Mutating a nanobody against the small subunit of a nitrite reductase

A loop proline, just beyond the end of a strand, was the landmark of this site on the nitrite reductase (NADH) small subunit from Mycobacteriaceae. The binder was a nanobody (VHH), and each new design was compared with the baseline, meaning the best design up to that point. All structures and effects described here were computed, not measured, with each outcome resting on how a predicted interface was rated.

Target sequence: MTLLNDVKTWTTACRYDFLIPNRGVGVLLPDGAQAALFRLDDGTVHAVGNIDPFSGAAVMSRGIVGDRGGRATVQSPIKKQAFALDDGTCLDDPDHSLPVYETRITPDGEVQLAS

Starting nanobody: QVQLVESGGGLVQAGGSLRLSCAVSGRISEVFSVGWFRQAPGKEREFVATIMRIDDSTLYADSVKGRFTISRDTAKNMVFLQMNSLKIEDTALYYCAVARYFTTSGYRSPSGYDYWGQGTQVTVSS

The two are predicted to dock like this:
């Protein structure tokens, strides 16, 4: 066991007021992973993997935000499968999911992602 | 360091109203959001409402939507909780809390808040 497995790296993605509700932005993390970051109408932010597992393309940041059963979702712009933003689960196919990244907003208005 | 002082609690009949106040002082630049939690005897603290400093966005627990309104007065560094249509089950010790960072996963949890007041008692009678 190493202490590095417990250490979070917080990456500043953008200013909070840069985010347009229900539109995503792409974020490149230090390890090379690509995240899709969303601000919702209620002001909360979510980050998931940007790679659509059904197409292999880095397109989830261009997905359509929606709601299914009270859960916020993002729908792939290419393959139309919807993923829950809270846990990354594909609601149309439980064998697939997106990674989920922890987010925070700093006191001075930066949106940050943990990796 | 941020300090919080709640006021405005008391005894009120069911169906009545109360307005709670939270005075926020100290390093205000460290404050992203101010929230209200409550704790009934024998229960854990539960989320009531929060307001974000940057744009006054508000979030509410389902149990209080439509009855409670959180607001703030920036000039006075005050946050208010207007509680209308009070029910016996709203009886609790109400806490004001400050989060330095706002997280989607943490805003409903006491662990998402860094500084706490001492609480003000609200008692709703029939």
């Amino acid at each position: 066991m190493t202490l590095l497995n417990d250490v979070k790296t917080w990456t500043t993605a953008c200013r909070y007021d840069f985010l347009i509700p229900n539109r995503g932005v792409g974020v490149l993390l230090p390890d090379g992973a690509q995240a899709a970051l969303f601000r919702l109408d209620d002001g909360t932010v979510h980050a998931v993997g940007n790679i659509d597992p059904f197409s292999g393309a880095a397109v989830m940041s261009r997905g359509i935000v929606g709601d299914r059963g009270g859960r916020a979702t993002v729908q792939s712009p290419i393959k139309k499968q919807a993923f829950a933003l809270d846990d990354g689960t594909c609601l149309d196919d439980p064998d697939h999911s997106l990674p989920v990244y922890e987010t925070r907003i700093t006191p001075d208005g930066e949106v940050q992602l943990a990796s | 360091q941020v300090q919080l002082v709640e006021s405005g609690g008391g005894l009120v009949q069911a169906g009545g109203s109360l307005r709670l106040s939270c005075a926020v002082s100290g390093r205000i630049s460290e404050v992203f959001s101010v929230g209200w939690f409550r704790q009934a005897p024998g229960k854990e603290r539960e989320f009531v409402a929060t307001i974000m400093r940057i744009d006054d966005s508000t979030l509410y627990a389902d149990s209080v939507k439509g009855r409670f309104t959180i607001s703030r007065d920036t000039a006075k560094n005050m946050v208010f909780l207007q509680m209308n249509s009070l029910k016996i089950e709203d009886t609790a010790l109400y806490y004001c809390a400050v989060a330095r960072y706002f997280t989607t996963s943490g805003y409903r949890s006491p662990s998402g808040y860094d500084y706490w007041g001492q609480g003000t008692q609200v008692t709703v009678s029939s």

Residues are numbered sequentially along each chain, without an antibody numbering scheme. In the starting model, the nanobody's CDR3 lay along the target strand leading to that proline, Pro107, and binder Phe102 made a backbone-to-backbone hydrogen bond with target Ile105. In CDR1, Phe32 rested against target Ile105 and Pro107. In CDR2, Ile54 met the target's helical Tyr16, and Asp55 formed a salt bridge with target Arg39.

1. Under E30D, predicted affinity for the target held steady. Glu30 in CDR1 only grazed target Pro107, and the shorter aspartate did the same. Trimming a peripheral side chain while keeping its charge apparently mattered little, and the starting nanobody remained the baseline.

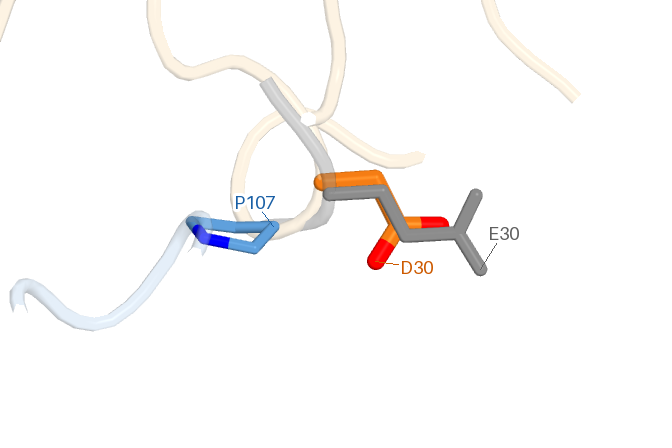
E30D beside target Pro107, with the old side chain in gray, the new one in orange and the target in blue. In every panel, a dashed line is a polar contact in that particular model; the text follows the consensus of the predictions, so the two can differ.

2. With Y101M, binding was predicted to be far poorer. Tyr101 in CDR3 had lain against target Arg104, Thr106 and Pro107, whereas the methionine design could not be placed reliably on the target. A broad, rigid ring may cover this stretch in a way that a flexible chain cannot.

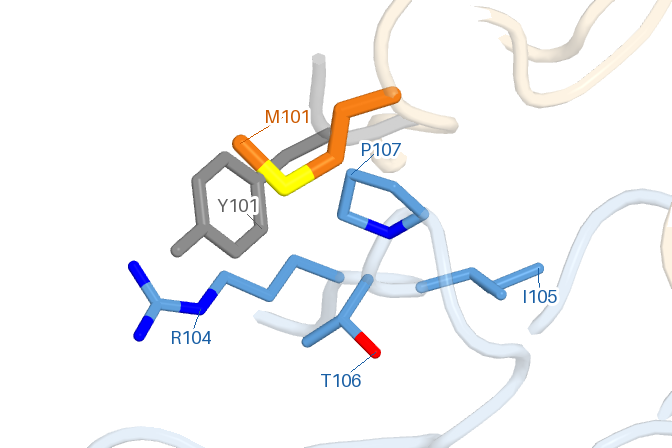
Y101M with target Arg104, Ile105, Thr106 and Pro107.

3. Variant T103A was classed by the prediction as strongly affinity-lowering. The binder's Thr103, in CDR3, had leaned on target Arg104, and with alanine no dependable binding arrangement emerged. The mutation removed both a hydroxyl and a methyl group, so either could have been supporting the contact or the shape of the loop.

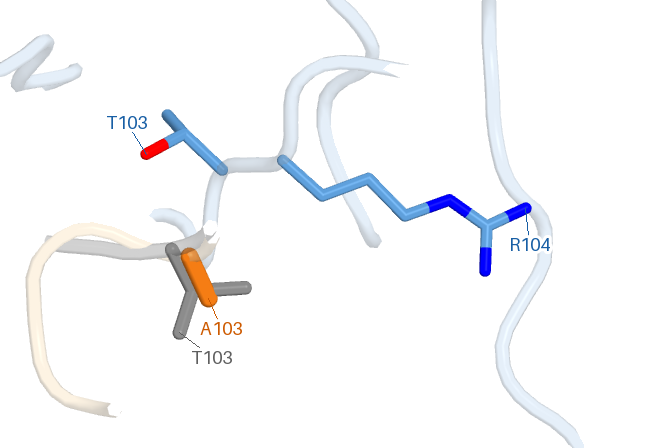
Binder mutation T103A with the target's own Thr103 and Arg104.

4. Under Y101T, computed affinity went down. Where the binder's tyrosine had covered target Arg104, Thr106 and Pro107, threonine merely brushed Ile105, Thr106 and Pro107. A hydroxyl on a short side chain was no substitute, which suggested that the ring's reach and surface mattered.

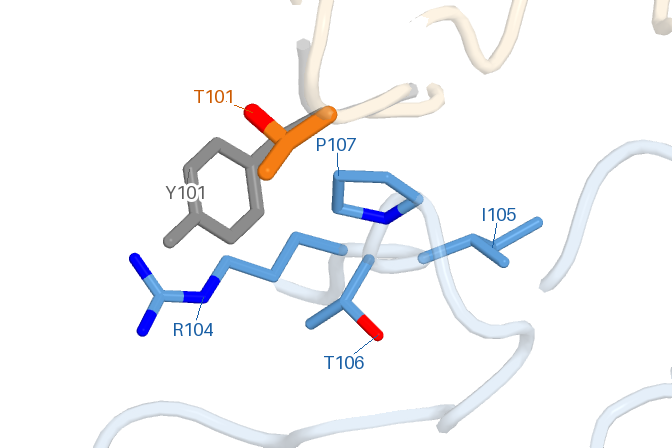
Y101T alongside the target segment from Arg104 to Pro107.

5. With S57N, binding was expected to be far better, and this design became the baseline. Ser57 in CDR2 had scarcely reached target Asp42. Asparagine settled against target Asp42 and Gly43 and hydrogen-bonded to Tyr16, although binder Phe32 lost its contact with Pro107. The longer side chain, whose amide can both donate and accept hydrogen bonds, probably bridged a gap that serine had left open.

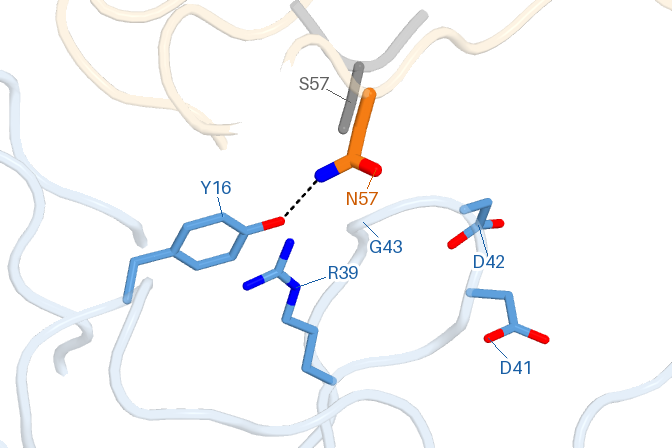
S57N among target Tyr16, Arg39, Asp41, Asp42 and Gly43.

6. Variant T104I was modelled as sharply affinity-lowering. Thr104 in CDR3 had touched target Thr44 and hydrogen-bonded to the backbone of Val45. Isoleucine contacted target Thr44 and His46 but had no hydroxyl for that bond, and the link from binder Asn57 to target Tyr16 also disappeared. Either loss, or the burial of a nonpolar group beside polar backbone, might have contributed.

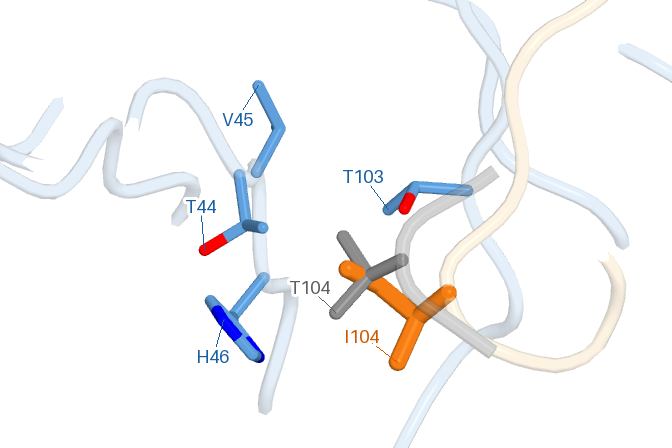
T104I with target Thr44, Val45, His46 and Thr103.

7. Under T104N, modelled affinity stayed about level. Asparagine gave up the binder's packing against target Thr44 but preserved the hydrogen bond to the Val45 backbone. Another polar side chain thus seemed able to serve this strand, though without an advantage, and the baseline kept threonine.

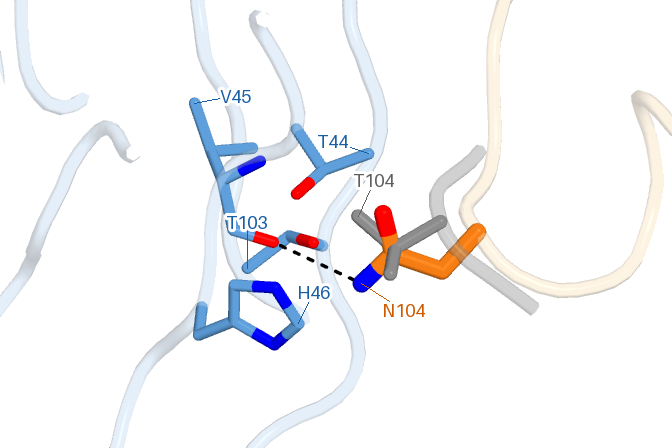
T104N near target Thr44, Val45 and His46.

8. Once L59F was made, the prediction was for poorer binding. Like Leu59 in CDR2, phenylalanine lay against target Asp42 and Thr44. However, binder Asn57 lost its packing with target Asp42 and Gly43, and binder Met52 parted from Gly43, while binder Phe32 regained Pro107. The larger ring may have kept its own contacts at the expense of its CDR2 neighbours.

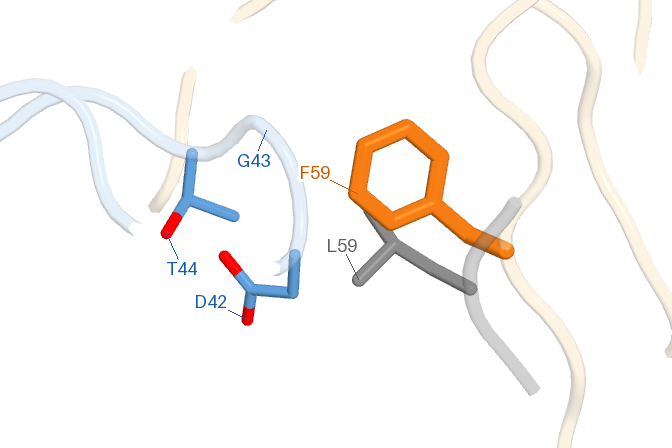
L59F with target Asp42, Gly43 and Thr44.

9. Variant Y101L was predicted to be strongly affinity-lowering. In place of the binder tyrosine's contacts with target Arg104, Thr106 and Pro107, there was no trustworthy model of the complex to inspect. Taken with methionine and threonine, leucine suggested that hydrophobicity alone was insufficient and that tyrosine's particular shape suited this surface.

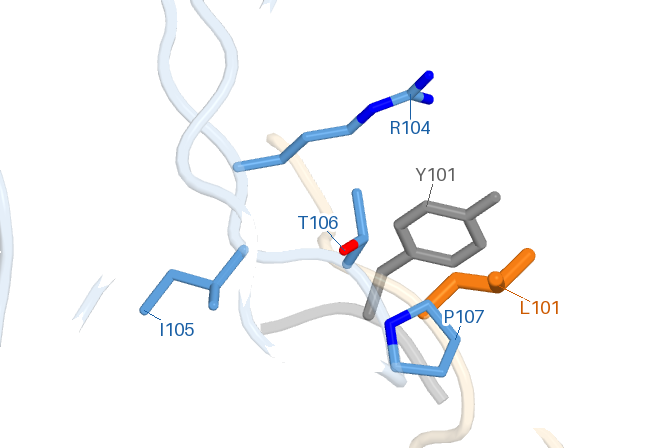
Y101L overlaid on the baseline's pose, with target Arg104 through Pro107.

10. Under L59N, computed affinity fell steeply. Asparagine exchanged the binder leucine's packing against target Asp42 and Thr44 for a hydrogen bond to the Asp42 backbone. Binder Tyr107 came into contact with Thr44, but binder Asn57 lost its bond to target Tyr16. A new hydrogen bond therefore did not guarantee a gain. Both replacements of Leu59 disturbed Asn57, hinting that leucine helped seat this part of CDR2.

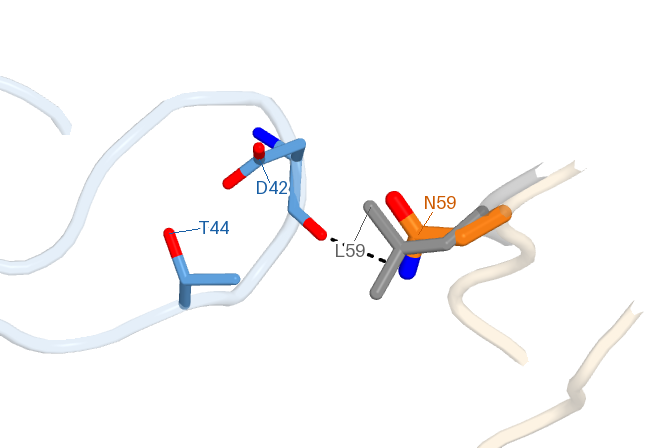
L59N beside target Asp42 and Thr44.

11. With F32A, binding was predicted to be better, and the mutation joined S57N in the baseline. Phe32 in CDR1 had been resting against target Tyr16 and Ile105, whereas alanine met Pro107. Binder Ile54 gained contact with target Gly109, and binder Asn57 switched its hydrogen bond from Tyr16 to the Asp42 backbone. Meanwhile, binder Met52 left target Gly43, and binder Arg53 lost a hydrogen bond to the Pro107 backbone. Removing the bulky ring plausibly let the loops settle into a better overall fit despite those losses.

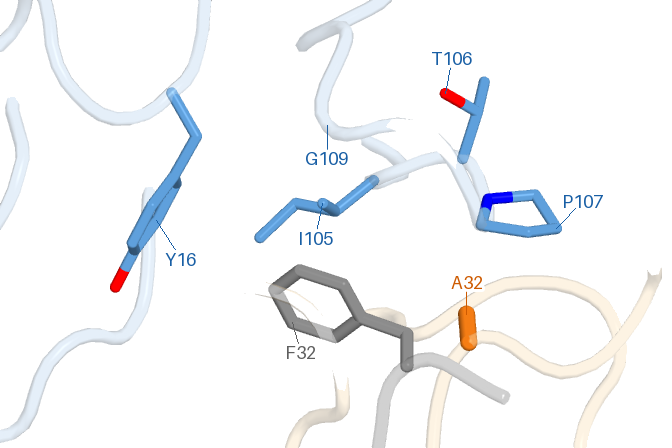
F32A with target Tyr16, Ile105, Thr106, Pro107 and Gly109.

12. Variant T104H was modelled as affinity-preserving and was not carried forward. Histidine lay against target Thr44 and His46 without threonine's hydrogen bond to Val45, and binder Leu59 lost contact with Thr44. The Val45 bond was thus dispensable, at least in this baseline. Since isoleucine had made similar contacts and fared much worse, polarity may have been what the tolerated residues shared, although the change of baseline clouded that comparison.

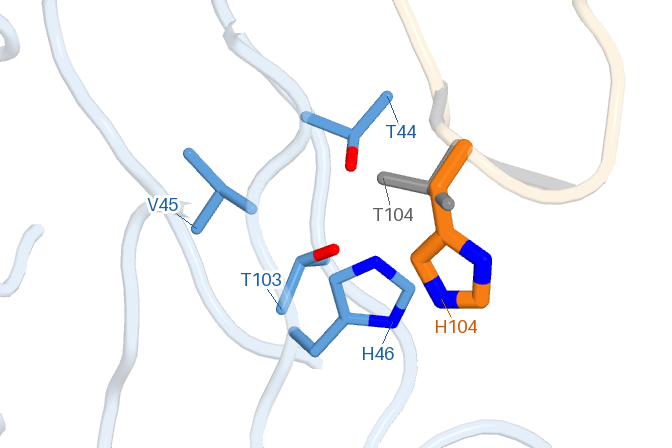
T104H alongside target Thr44, Val45, His46 and Thr103.

13. Under R53L, expected affinity was essentially unchanged. Arg53 in CDR2 by now only skimmed target Pro107, and leucine made no consistent contact with the target. With its earlier hydrogen bond already gone, the arginine presumably had little left to lose. The baseline stood.

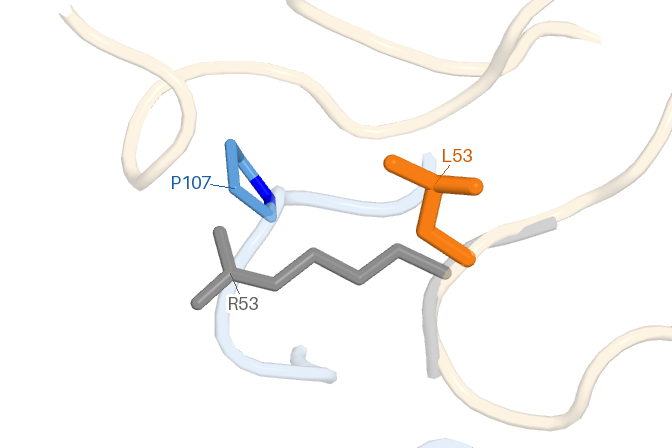
R53L with target Pro107.

14. With S29F, predicted binding was comparable. Serine and phenylalanine at this CDR1 position each had only a glancing contact with target Pro107. The added hydrophobic surface seemed to find nothing to cover, and serine was retained.

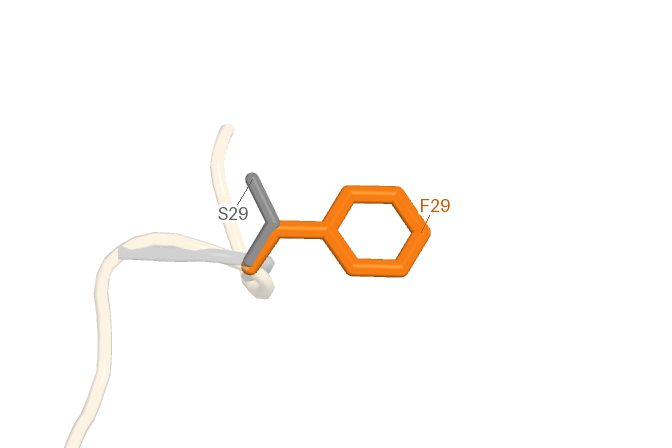
S29F on the binder, with no target residue near enough to be drawn.

15. Variant A32S was computed to be affinity-preserving. Serine replaced the binder alanine's contact with target Pro107 by hydrogen bonds to the backbone of Ile105 and Thr106, and binder Tyr101 regained contact with Pro107. The contacts alone did not explain the lack of gain, though the cost of stripping water from a hydroxyl may have offset the new bonds. Alanine stayed in the baseline.

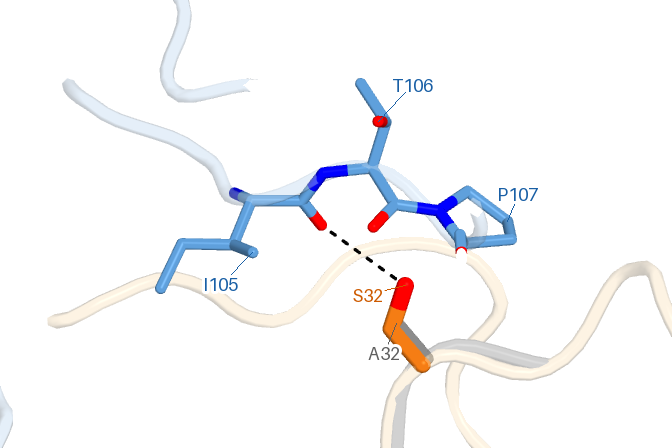
A32S beside target Ile105, Thr106 and Pro107.

16. Under V31W, predicted affinity held level. Tryptophan, like Val31 in CDR1, hardly reached target Pro107. Binder Tyr101 picked up a contact with that proline as binder Ala32 lost one, possibly an even exchange, and the mutation was not kept.

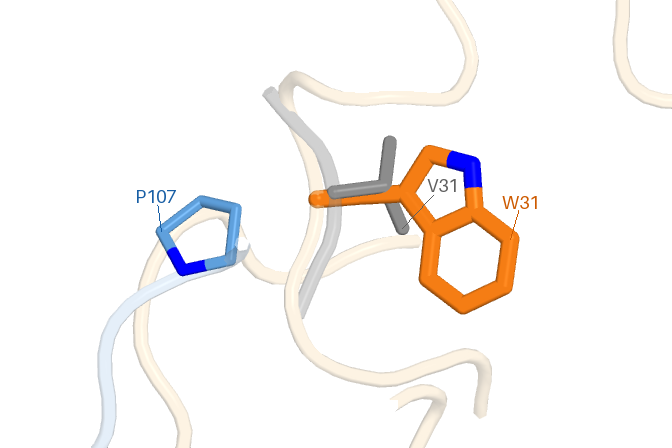
V31W with target Pro107.

The best design overall was F32A/S57N, which had a confidently modelled interface and was predicted to bind far better than the starting nanobody.

Final nanobody: QVQLVESGGGLVQAGGSLRLSCAVSGRISEVASVGWFRQAPGKEREFVATIMRIDDNTLYADSVKGRFTISRDTAKNMVFLQMNSLKIEDTALYYCAVARYFTTSGYRSPSGYDYWGQGTQVTVSS

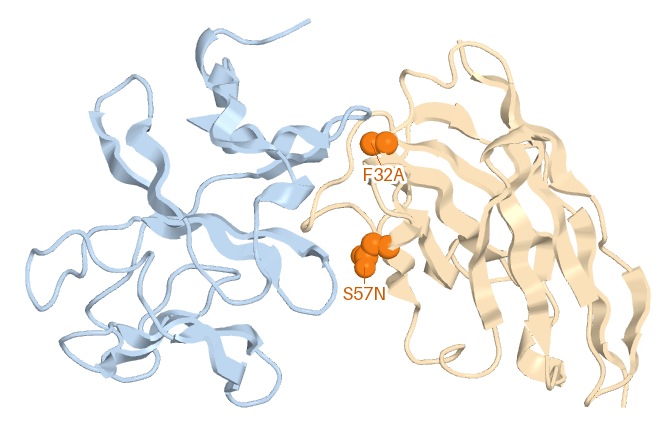
The whole final complex, with the target in pale blue, the binder in pale orange and the side chains changed by F32A/S57N as orange spheres.

Along the target stretch from Arg104 to Pro107, the predictions favored a binder that kept Tyr101 and Thr103 in CDR3, since every replacement tried at either position did worse. Beside target Thr44 and Val45, they favored a polar residue at binder position 104, accepting threonine, asparagine or histidine but not isoleucine. Around target Asp42, they preferred asparagine's longer amide to serine at binder position 57, and leucine's medium aliphatic side chain to phenylalanine or asparagine at position 59. At binder position 32 they favored a small residue, alanine or serine, over the bulky ring.

The final model also placed binder Phe102 against target Thr44 and Ile105, binder Met52 and Ile54 against target Tyr16, and binder Asp55 in its salt bridge with target Arg39, but no mutation tested these roles. The changes tried at binder positions 29, 30, 31 and 53, on the fringe near Pro107, made little difference. Overall, the predictions favored preserving the CDR3 contacts, reaching the Asp42 loop with a polar side chain, and avoiding bulk or new hydrogen bonds that came at the cost of neighbouring contacts in CDR2.